# Designing an antibody Fv against a DUF2187 protein

A serine flanked by two isoleucines marks this site on the target, a DUF2187 domain-containing protein from Bacillota. Its loop offers hydrogen-bonding groups right beside nonpolar side chains.

Target: MGQIVEFTMEREGLVKEGDRVELKEDCASTMSGQMYYYTIKDAIAMSSNLKRPLKKLSGTVIKVEPQISIYMVSVEIDEE

Starting Fv: VH: QVQLQESGPGLVKPSETLSLTCTVSGFSVSDYNLHWVRQAPGKGLEWLGVINYKGETAYNTPFTSRLTISVDTSKNQFSLKLSSVTAADTAVYYCARYQLLALDHWGQGTLVTVSS VL: EIVLTQSPDFQSVTPKEKVTITCRASQSGSYLFHWYQQKPDQSPKLLIKHVSTLESGIPSRFSGSGSGTDFTLTINSLEAEDAATYYCQQQDGDVITFGQGTKLEIK

Co-folded model of the target and the binder:
């Protein structure tokens, strides 16, 4: 089972369970090193900050959990 | 041009209901998540709640029993009602639009004073 | 509930100085993190979104960074118009919380 990364998605239906997604990596320098965060391409969905970069920039949506103002999306990142 | 404007009475008596309206232009209230935030004089920002583009609401925990947010799409407005107010509810009240996962546009704010 | 604690509460600063404001979250998580600027008698204005992305029209002297629970707003060469109160903000699910604010004044 690959790494599961959570995303916050602004709108319903931009991705759904079972979808294959591509990610965009962004990084910024901090005093303690590089910080990485990811967006799902073509969706308004951003991950939290990670200390280590993902080895793959693609994966499968395994869960979309609706809330009121946002949708929590879990993506299983492809294995090497 | 995106604009939000709060309106309502500036003075409300204790135990009554505070009622505010946010009138928007440059976008439709049915297309965005819309928030209320307040700021007591000399204090920081406090998030009150949200109405999503589908008309569903979520409120900050301390306000769940007293707060109602609603939308009127025919007037392009959304509103706040806060019941049973006390002096602690004296604040500047802001409406704000949510886009790209942030509160990107805010109204000018309206001061509501709760006093006898 | 995630509590955001800013430091310092207040700072008197000289133009051209580098200013650093910190914001610490009480818990780590996958949250969106933003900075807002509020000038005296004005509404808040989105300054930096998603930790480090400047909102359109914001001068490049502003920058943001952070990881885990520690986040920083930096003004690389302070200008007089930067005198304002700065708020950090995070979102956890539907819930938004703000830091208590950091007020910058010109000496």
């Amino acid at each position: 089972m690959g790494q599961i990364v959570e995303f916050t998605m602004e709108r319903e239906g931009l991705v759904k369970e079972g979808d294959r997604v591509e990610l965009k990596e962004d990084c910024a320098s901090t005093m303690s090193g590089q910080m990485y965060y990811y967006t799902i391409k073509d969706a308004i969905a951003m991950s939290s900050n990670l200390k280590r970069p993902l080895k793959k920039l693609s994966g499968t949506v395994i869960k979309v959990e609706p809330q009121i103002s946002i949708y929590m999306v879990s993506v299983e990142i492809d294995e090497e | 041009q995106v604009q939000l404007q709060e309106s309502g009475p500036g003075l409300v008596k204790p135990s009554e209901t505070l009622s505010l309206t946010c009138t928007v232009s440059g976008f439709s209230v049915s297309d965005y998540n819309l928030h209320w935030v307040r700021q007591a004089p000399g204090k920081g920002l406090e998030w009150l709640g949200v109405i999503n583009y589908k008309g569903e609401t979520a409120y900050n925990t301390p306000f769940t029993s007293r707060l109602t947010i609603s939308v009127d799409t025919s007037k392009n407005q959304f509103s706040l009602k806060l019941s049973s107010v006390t002096a602690a509810d004296t604040a500047v009240y802001y409406c704000a639009r949510y886009q790209l996962l942030a509160l990107d546009h805010w109204g000018q704010g309206t001061l509501v004073t709760v006093s006898s | 509930e995630i509590v955001l604690t800013q430091s310092p509460d207040f700072q008197s600063v000289t133009p051209k100085e580098k200013v650093t404001i910190t914001c610490r979250a009480s818990q780590s998580g996958s949250y969106l993190f933003h900075w807002y600027q509020q000038k005296p008698d004005q509404s808040p204005k989105l300054l930096i979104k998603h930790v480090s992305t400047l909102e359109s029209g914001i001068p490049s002297r502003f920058s943001g960074s952070g990881s885990g629970t520690d986040f920083t707003l930096t003004i690389n060469s302070l200008e007089a118009e930067d005198a304002a109160t700065y708020y950090c903000q995070q979102q956890d699910g539907d819930v938004i919380t703000f830091g208590q604010g950091t007020k910058l004044e010109i000496k």

Numbering is sequential along each chain. Structures and binding changes alike come from a model's predictions, and none is measured. Binder residues are labelled VH or VL, and the starting Fv is the first running best.

At the start, VH and VL meet around target Ile68, Ser69 and Ile70. VH also engages the target loop from Glu10 to Glu12, while VL covers target Thr8, Tyr37 and Met46.

## The patch around target Met46

VH p.Leu101Ala, in CDR-H3, gives a poorer predicted binder. The leucine lies against target Glu10, Ile44 and Met46, whereas alanine keeps only the backbone hydrogen bond to Glu10. A methyl group is probably too short to cover this patch. VH Asn52 and Glu56 also lose their packing against target Ile68.

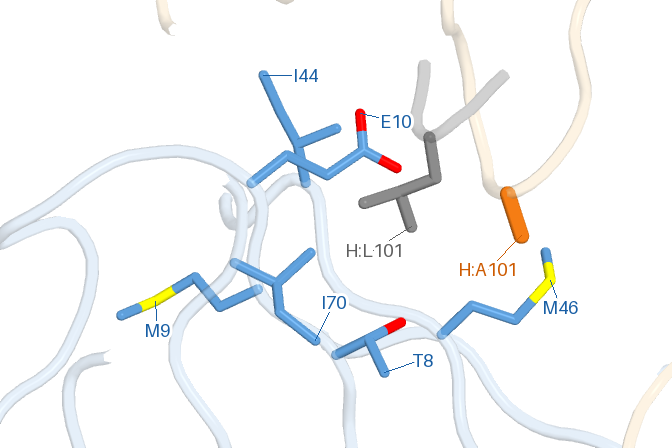
VH p.Leu101Ala, with the old side chain gray, the new one orange and target residues including Glu10, Ile44 and Met46 blue. Dashes in these pictures mark polar contacts in a single prediction; the text follows the consensus of the predictions, so the two can differ.

In CDR-L1, VL p.Leu32Asp is expected to hurt badly. The leucine rests on target Thr8, and with aspartate the Fv cannot be placed reliably. Stripping water from a carboxylate with no positive partner is a likely cost.

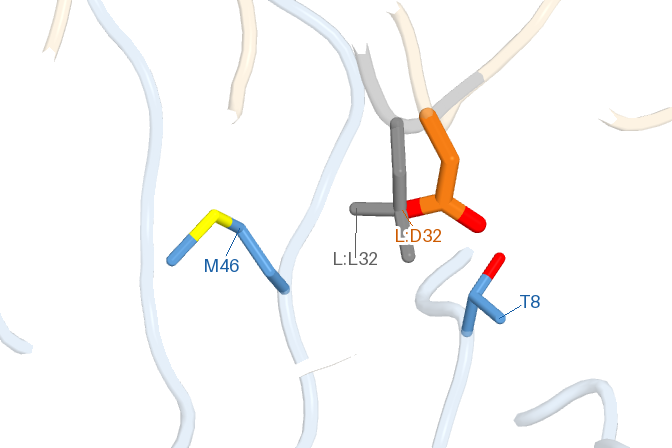
VL p.Leu32Asp beside target Thr8 and Met46.

## The target's Ser69 and Glu12 loops

Pairing VH p.Tyr98His in CDR-H3 with VL p.Asp94Leu in CDR-L3 yields a far poorer predicted binder. VH Tyr98 lies against target Glu10 and Ile70, while VL Asp94 hydrogen-bonds to target Ser69 and the backbone of Ile68 and Ser69. A leucine side chain cannot make such bonds, but the modelled complex is uncertain and neither mutation is isolated.

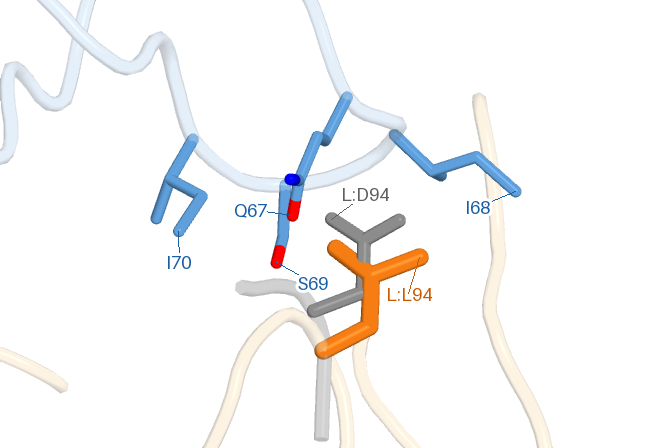
VL p.Asp94Leu beside target Gln67, Ile68, Ser69 and Ile70.

VH p.Asp31Ile in CDR-H1, with VH p.Asn52Asp and p.Lys54Arg in CDR-H2, is expected to hurt severely. In the running best, the backbone of VH Asp31 bonds to target Arg11, VH Asn52 bonds to the backbone of target Ile68, and VH Lys54 forms a salt bridge with target Glu12. No dependable arrangement emerges for the candidate. Losing asparagine's hydrogen-bond donor could matter, though any of the three mutations may contribute.

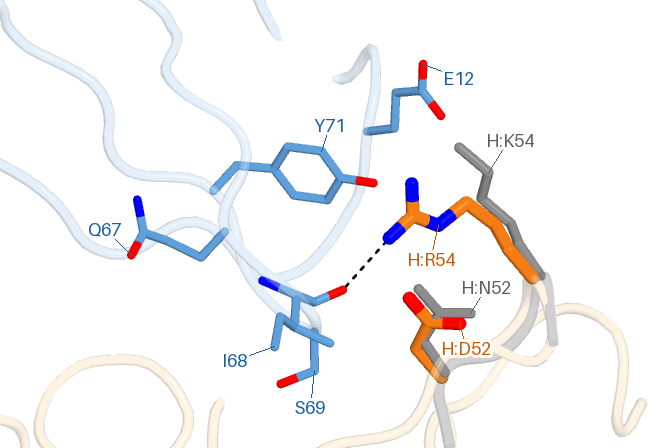
VH p.Lys54Arg and p.Asn52Asp near target Glu12, Ile68 and Ser69.

The CDR-L3 candidate VL p.Gln91Trp is a much poorer predicted binder. Glutamine only grazes target Ser69 and Ile70, and tryptophan leaves the docking unresolved. There may be too little room for an indole ring.

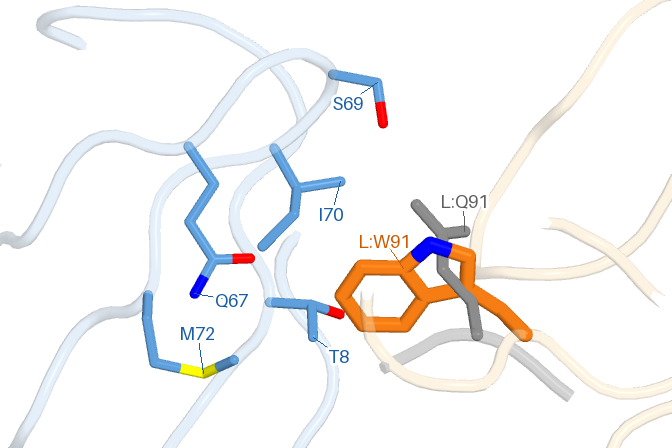
VL p.Gln91Trp near target Ser69, Ile70 and Met72.

## The CDR-L1 rim

VL p.Gly29Leu is expected to hurt. Glycine brushes target Ser48, and leucine merely brushes target Asn49. VL Tyr31 and Gln91 gain contacts, while VL Asp94 loses its backbone bond to target Gln67. These shifts do not clearly explain the result, though the loop may need glycine's backbone freedom.

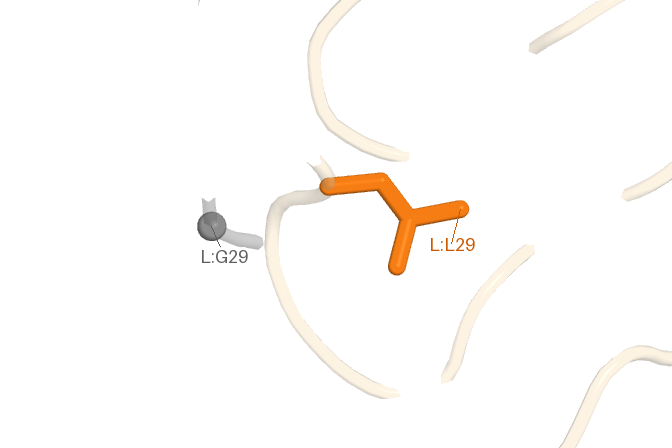
VL p.Gly29Leu, with the old binder laid onto the new pose.

## Around target Ile68, Ile70 and Glu10

Combining VH p.Asn33Thr in CDR-H1, VH p.Ala58Phe in CDR-H2 and VL p.Asp94Tyr makes a far poorer predicted binder. VH Asn33 bonds to the backbone of target Ser69, VH Ala58 touches target Ile68, and VL Asp94 bonds to both. The candidate has no trustworthy placement, perhaps because two added rings crowd the loop and displace its polar partners.

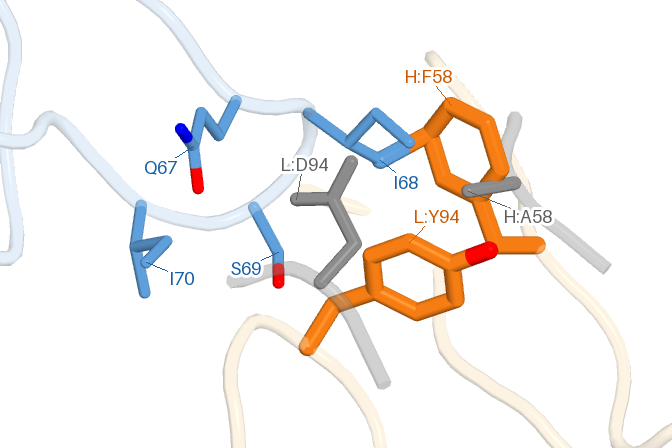
VL p.Asp94Tyr and VH p.Ala58Phe around target Gln67 to Ile70.

On its own, VH p.Tyr98His is expected to hurt. Tyrosine's packing against target Glu10 and Ile70 gives way to glancing contact with Glu10 and Ser69, although VL Gln91 gains a bond to that serine. The smaller, more polar ring probably fills the space less well. The earlier pairing with VL p.Asp94Leu fares worse still, suggesting that the leucine adds harm of its own.

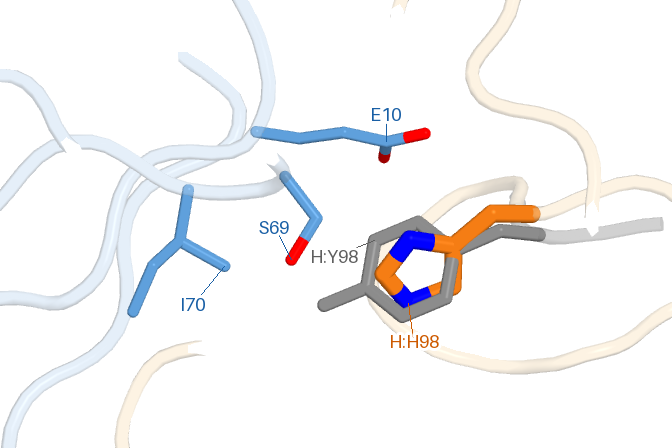
VH p.Tyr98His beside target Glu10, Ser69 and Ile70.

A candidate carrying VH p.Asn52Asp, p.Ala58Gln and p.Tyr98Met is a much poorer predicted binder. The first two positions originally meet target Ile68, and the third meets target Glu10 and Ile70. Both flanks of the loop are thus affected, but the new contacts are too uncertain to single out a cause.

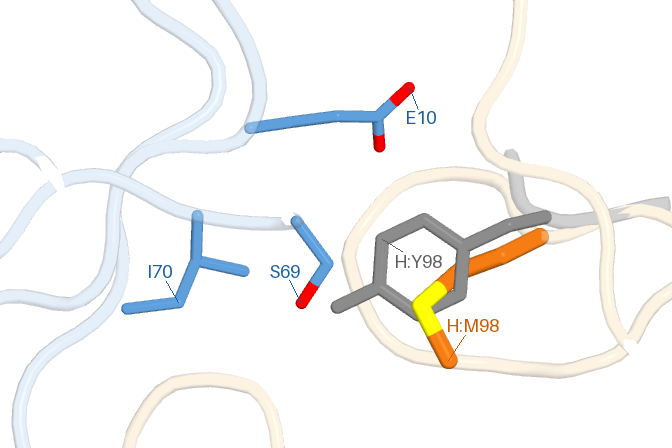
VH p.Tyr98Met laid onto the earlier design's pose, with target Glu10, Ser69 and Ile70.

VH p.Tyr98Asp is expected to hurt greatly. It removes the ring lying against target Glu10 and Ile70, and the model settles on no convincing complex. Lost packing and repulsion from the glutamate are both plausible reasons.

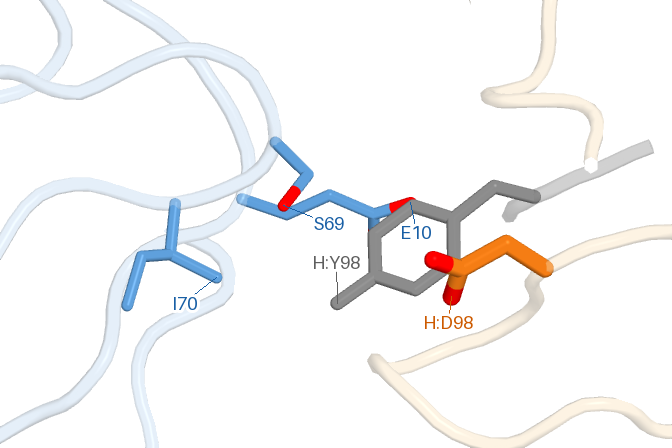
VH p.Tyr98Asp with target Glu10, Ser69 and Ile70.

In CDR-H2, VH p.Glu56Met gives a better predicted binder and becomes the running best. Both side chains lean on target Ile68, for which methionine may be the more compatible neighbour in this background. Other contacts also shift: VH Asn52 moves its bond from the backbone of target Ile68 to that of Ser69, VH Asn33 and Val50 loosen from that serine, and VH Leu101 reaches target Ala45.

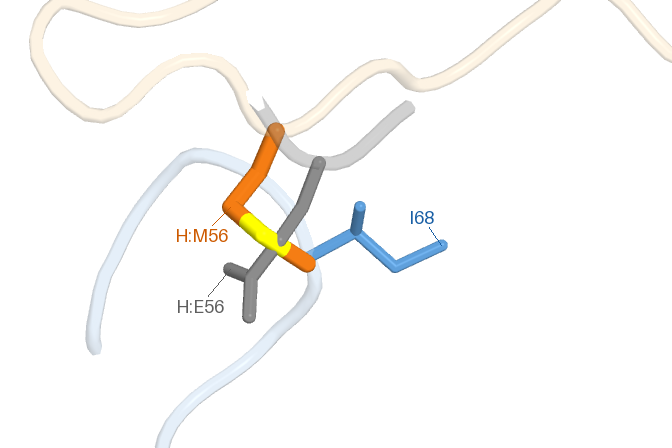
VH p.Glu56Met beside target Ile68.

## The surface at target Tyr37

Together, VL p.Tyr31Phe in CDR-L1 and VL p.His50Tyr in CDR-L2 are expected to help, and both are carried forward. Either ring at VL 31 only skims target Ser48. VL Tyr50 keeps histidine's contacts with target Tyr37 and Met46, and VL Val51 now meets target Asn49. The larger ring may cover this nonpolar surface better, but its effect is not isolated.

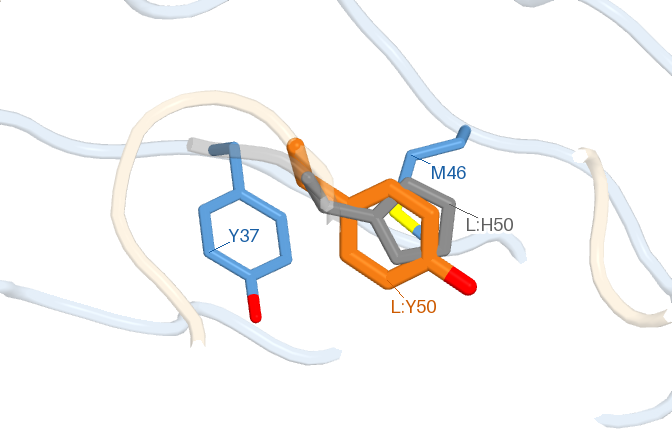
VL p.His50Tyr beside target Tyr37 and Met46.

## From target Glu65 to Met72

VH p.Met56Lys with VL p.Gly93Tyr, in CDR-L3, produces a poorer predicted binder. Lysine still touches target Ile68. Tyrosine settles against target Gln67 and Met72, which glycine hardly reaches, and VH Asn33 regains its bond to target Ser69. The contacts do not explain the decline, though a positive charge beside the isoleucine could be unfavorable.

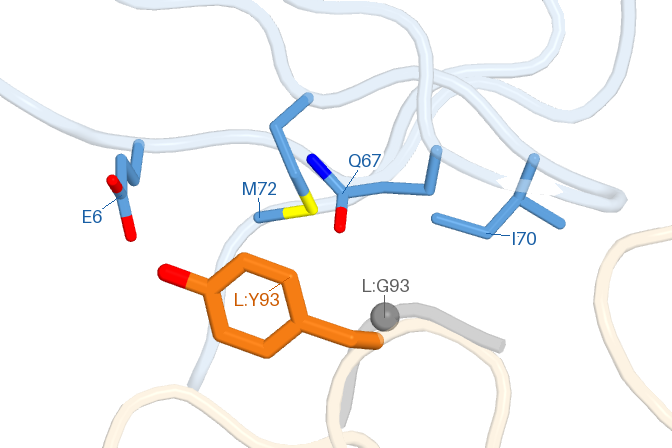
VL p.Gly93Tyr near target Gln67, Ile70 and Met72.

VH p.Asn33Tyr is expected to hurt considerably. In the running best, this asparagine makes only faint contact with target Glu10, Ser69 and Ile70. With tyrosine the Fv's position becomes uncertain, possibly because the ring cannot fit between the two target loops.

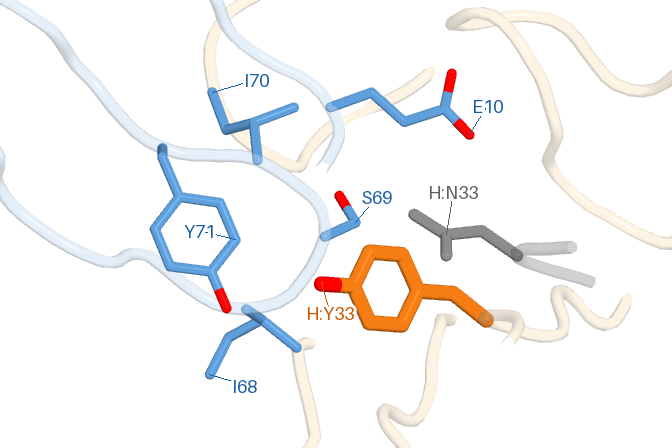
VH p.Asn33Tyr among target Glu10, Ser69 and Ile70.

VH p.Tyr98Phe with the CDR-L3 pair VL p.Asp92Tyr and p.Gly93Tyr produces a better predicted binder, and all three enter the running best. VH Phe98 contacts target Glu10 and Ile70, where the outgoing tyrosine rests only on Glu10. VL Tyr93 replaces glycine's faint contacts with packing against target Glu65, Gln67 and Met72, plus a hydrogen bond to Glu65. VL 92 has no lasting target contact before or after. VH Asn33 bonds to the backbone of target Ser69 again, and VH Asn52 returns to target Ile68. Broader coverage may explain the gain, but the credit belongs to the set.

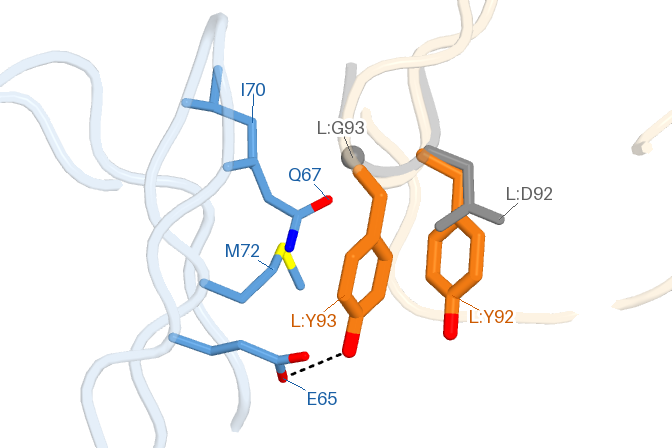
VL p.Gly93Tyr and p.Asp92Tyr with target Glu65, Gln67, Ile70 and Met72.

## CDR-H3 and its neighbours

VH p.Leu100Asp leaves predicted binding about the same and is not kept. The backbone bond to target Glu10 survives, while contact with target Ile44 disappears and a negative charge arrives near Glu10. The contacts do not explain this tolerance, although the backbone may matter more here than the side chain.

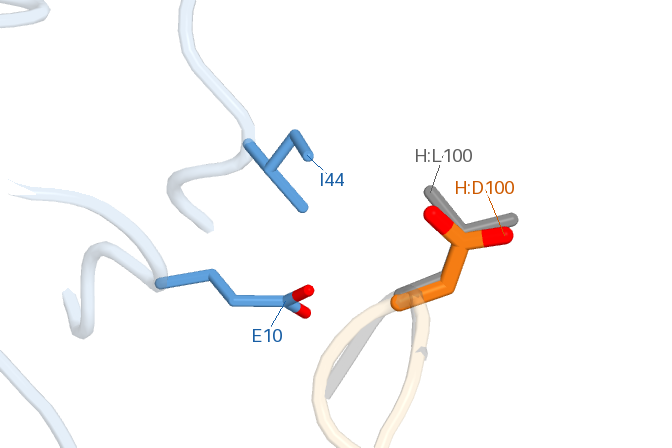
VH p.Leu100Asp beside target Glu10 and Ile44.

Jointly, VH p.Gln99Tyr, VH p.Leu100Asn and VL p.Leu32His are expected to hurt badly. VH 99 still only grazes target Glu10, and VH Asn100 keeps the backbone bond but loses target Ile44. VL His32 retains leucine's packing against target Thr8 and Met46, adds Ser47, and bonds to Thr8 and the Met46 backbone. Burying a polar ring might cost more than these bonds repay, but the contacts reveal no clear cause.

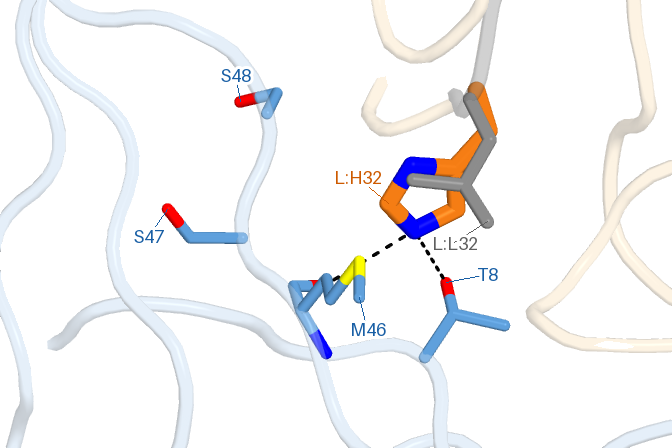
VL p.Leu32His with target Thr8, Met46, Ser47 and Ser48.

Restoring two starting residues with VH p.Met56Glu and p.Phe98Tyr is expected to make little difference, so the running best stands. Contacts with target Ile68, Glu10 and Ile70 persist. Unless the two effects cancel, methionine's earlier advantage seems to depend on the background, and the VL mutations appear sufficient to sustain the gain.

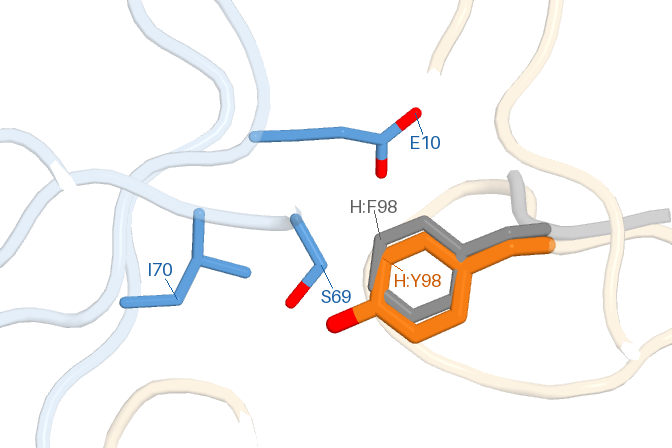
VH p.Phe98Tyr beside target Glu10, Ser69 and Ile70.

## The whole interface

The overall best carries VH p.Glu56Met and p.Tyr98Phe, with VL p.Tyr31Phe, p.His50Tyr, p.Asp92Tyr and p.Gly93Tyr. It is a far better predicted binder than the start, and its interface is modelled with confidence.

Final Fv: VH: QVQLQESGPGLVKPSETLSLTCTVSGFSVSDYNLHWVRQAPGKGLEWLGVINYKGMTAYNTPFTSRLTISVDTSKNQFSLKLSSVTAADTAVYYCARFQLLALDHWGQGTLVTVSS VL: EIVLTQSPDFQSVTPKEKVTITCRASQSGSFLFHWYQQKPDQSPKLLIKYVSTLESGIPSRFSGSGSGTDFTLTINSLEAEDAATYYCQQQYYDVITFGQGTKLEIK

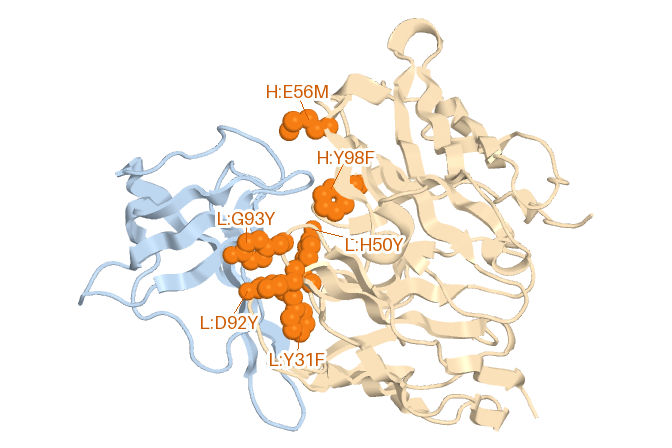
The final complex, with the target pale blue, the binder pale orange and side chains that differ from the start as orange spheres.

The predictions favor compact polar residues around the target's Ser69 loop, where VH Asn33, VH Asn52, VL Gln91 and VL Asp94 supply hydrogen bonds. They favor leucine at VH 101 and VL 32 over the patch formed by target Thr8, Ile44 and Met46, and phenylalanine or tyrosine at VH 98 against target Glu10 and Ile70. The CDR-H3 backbone holds target Glu10, and VH Lys54 pairs with target Glu12.

Tyrosines at VL 50, facing target Tyr37, and VL 93, facing target Glu65 and Met72, belong to favored combinations, though neither is tested alone. VH 100 tolerates aspartate, and VH 56 appears to accept methionine or glutamate once the VL mutations are present.

The predictions argue against large rings at VH 33 or VL 91, aspartate at VH 98 or VL 32, histidine at VH 98, trimming VH Leu101 to alanine, and replacing VL Gly29 with leucine.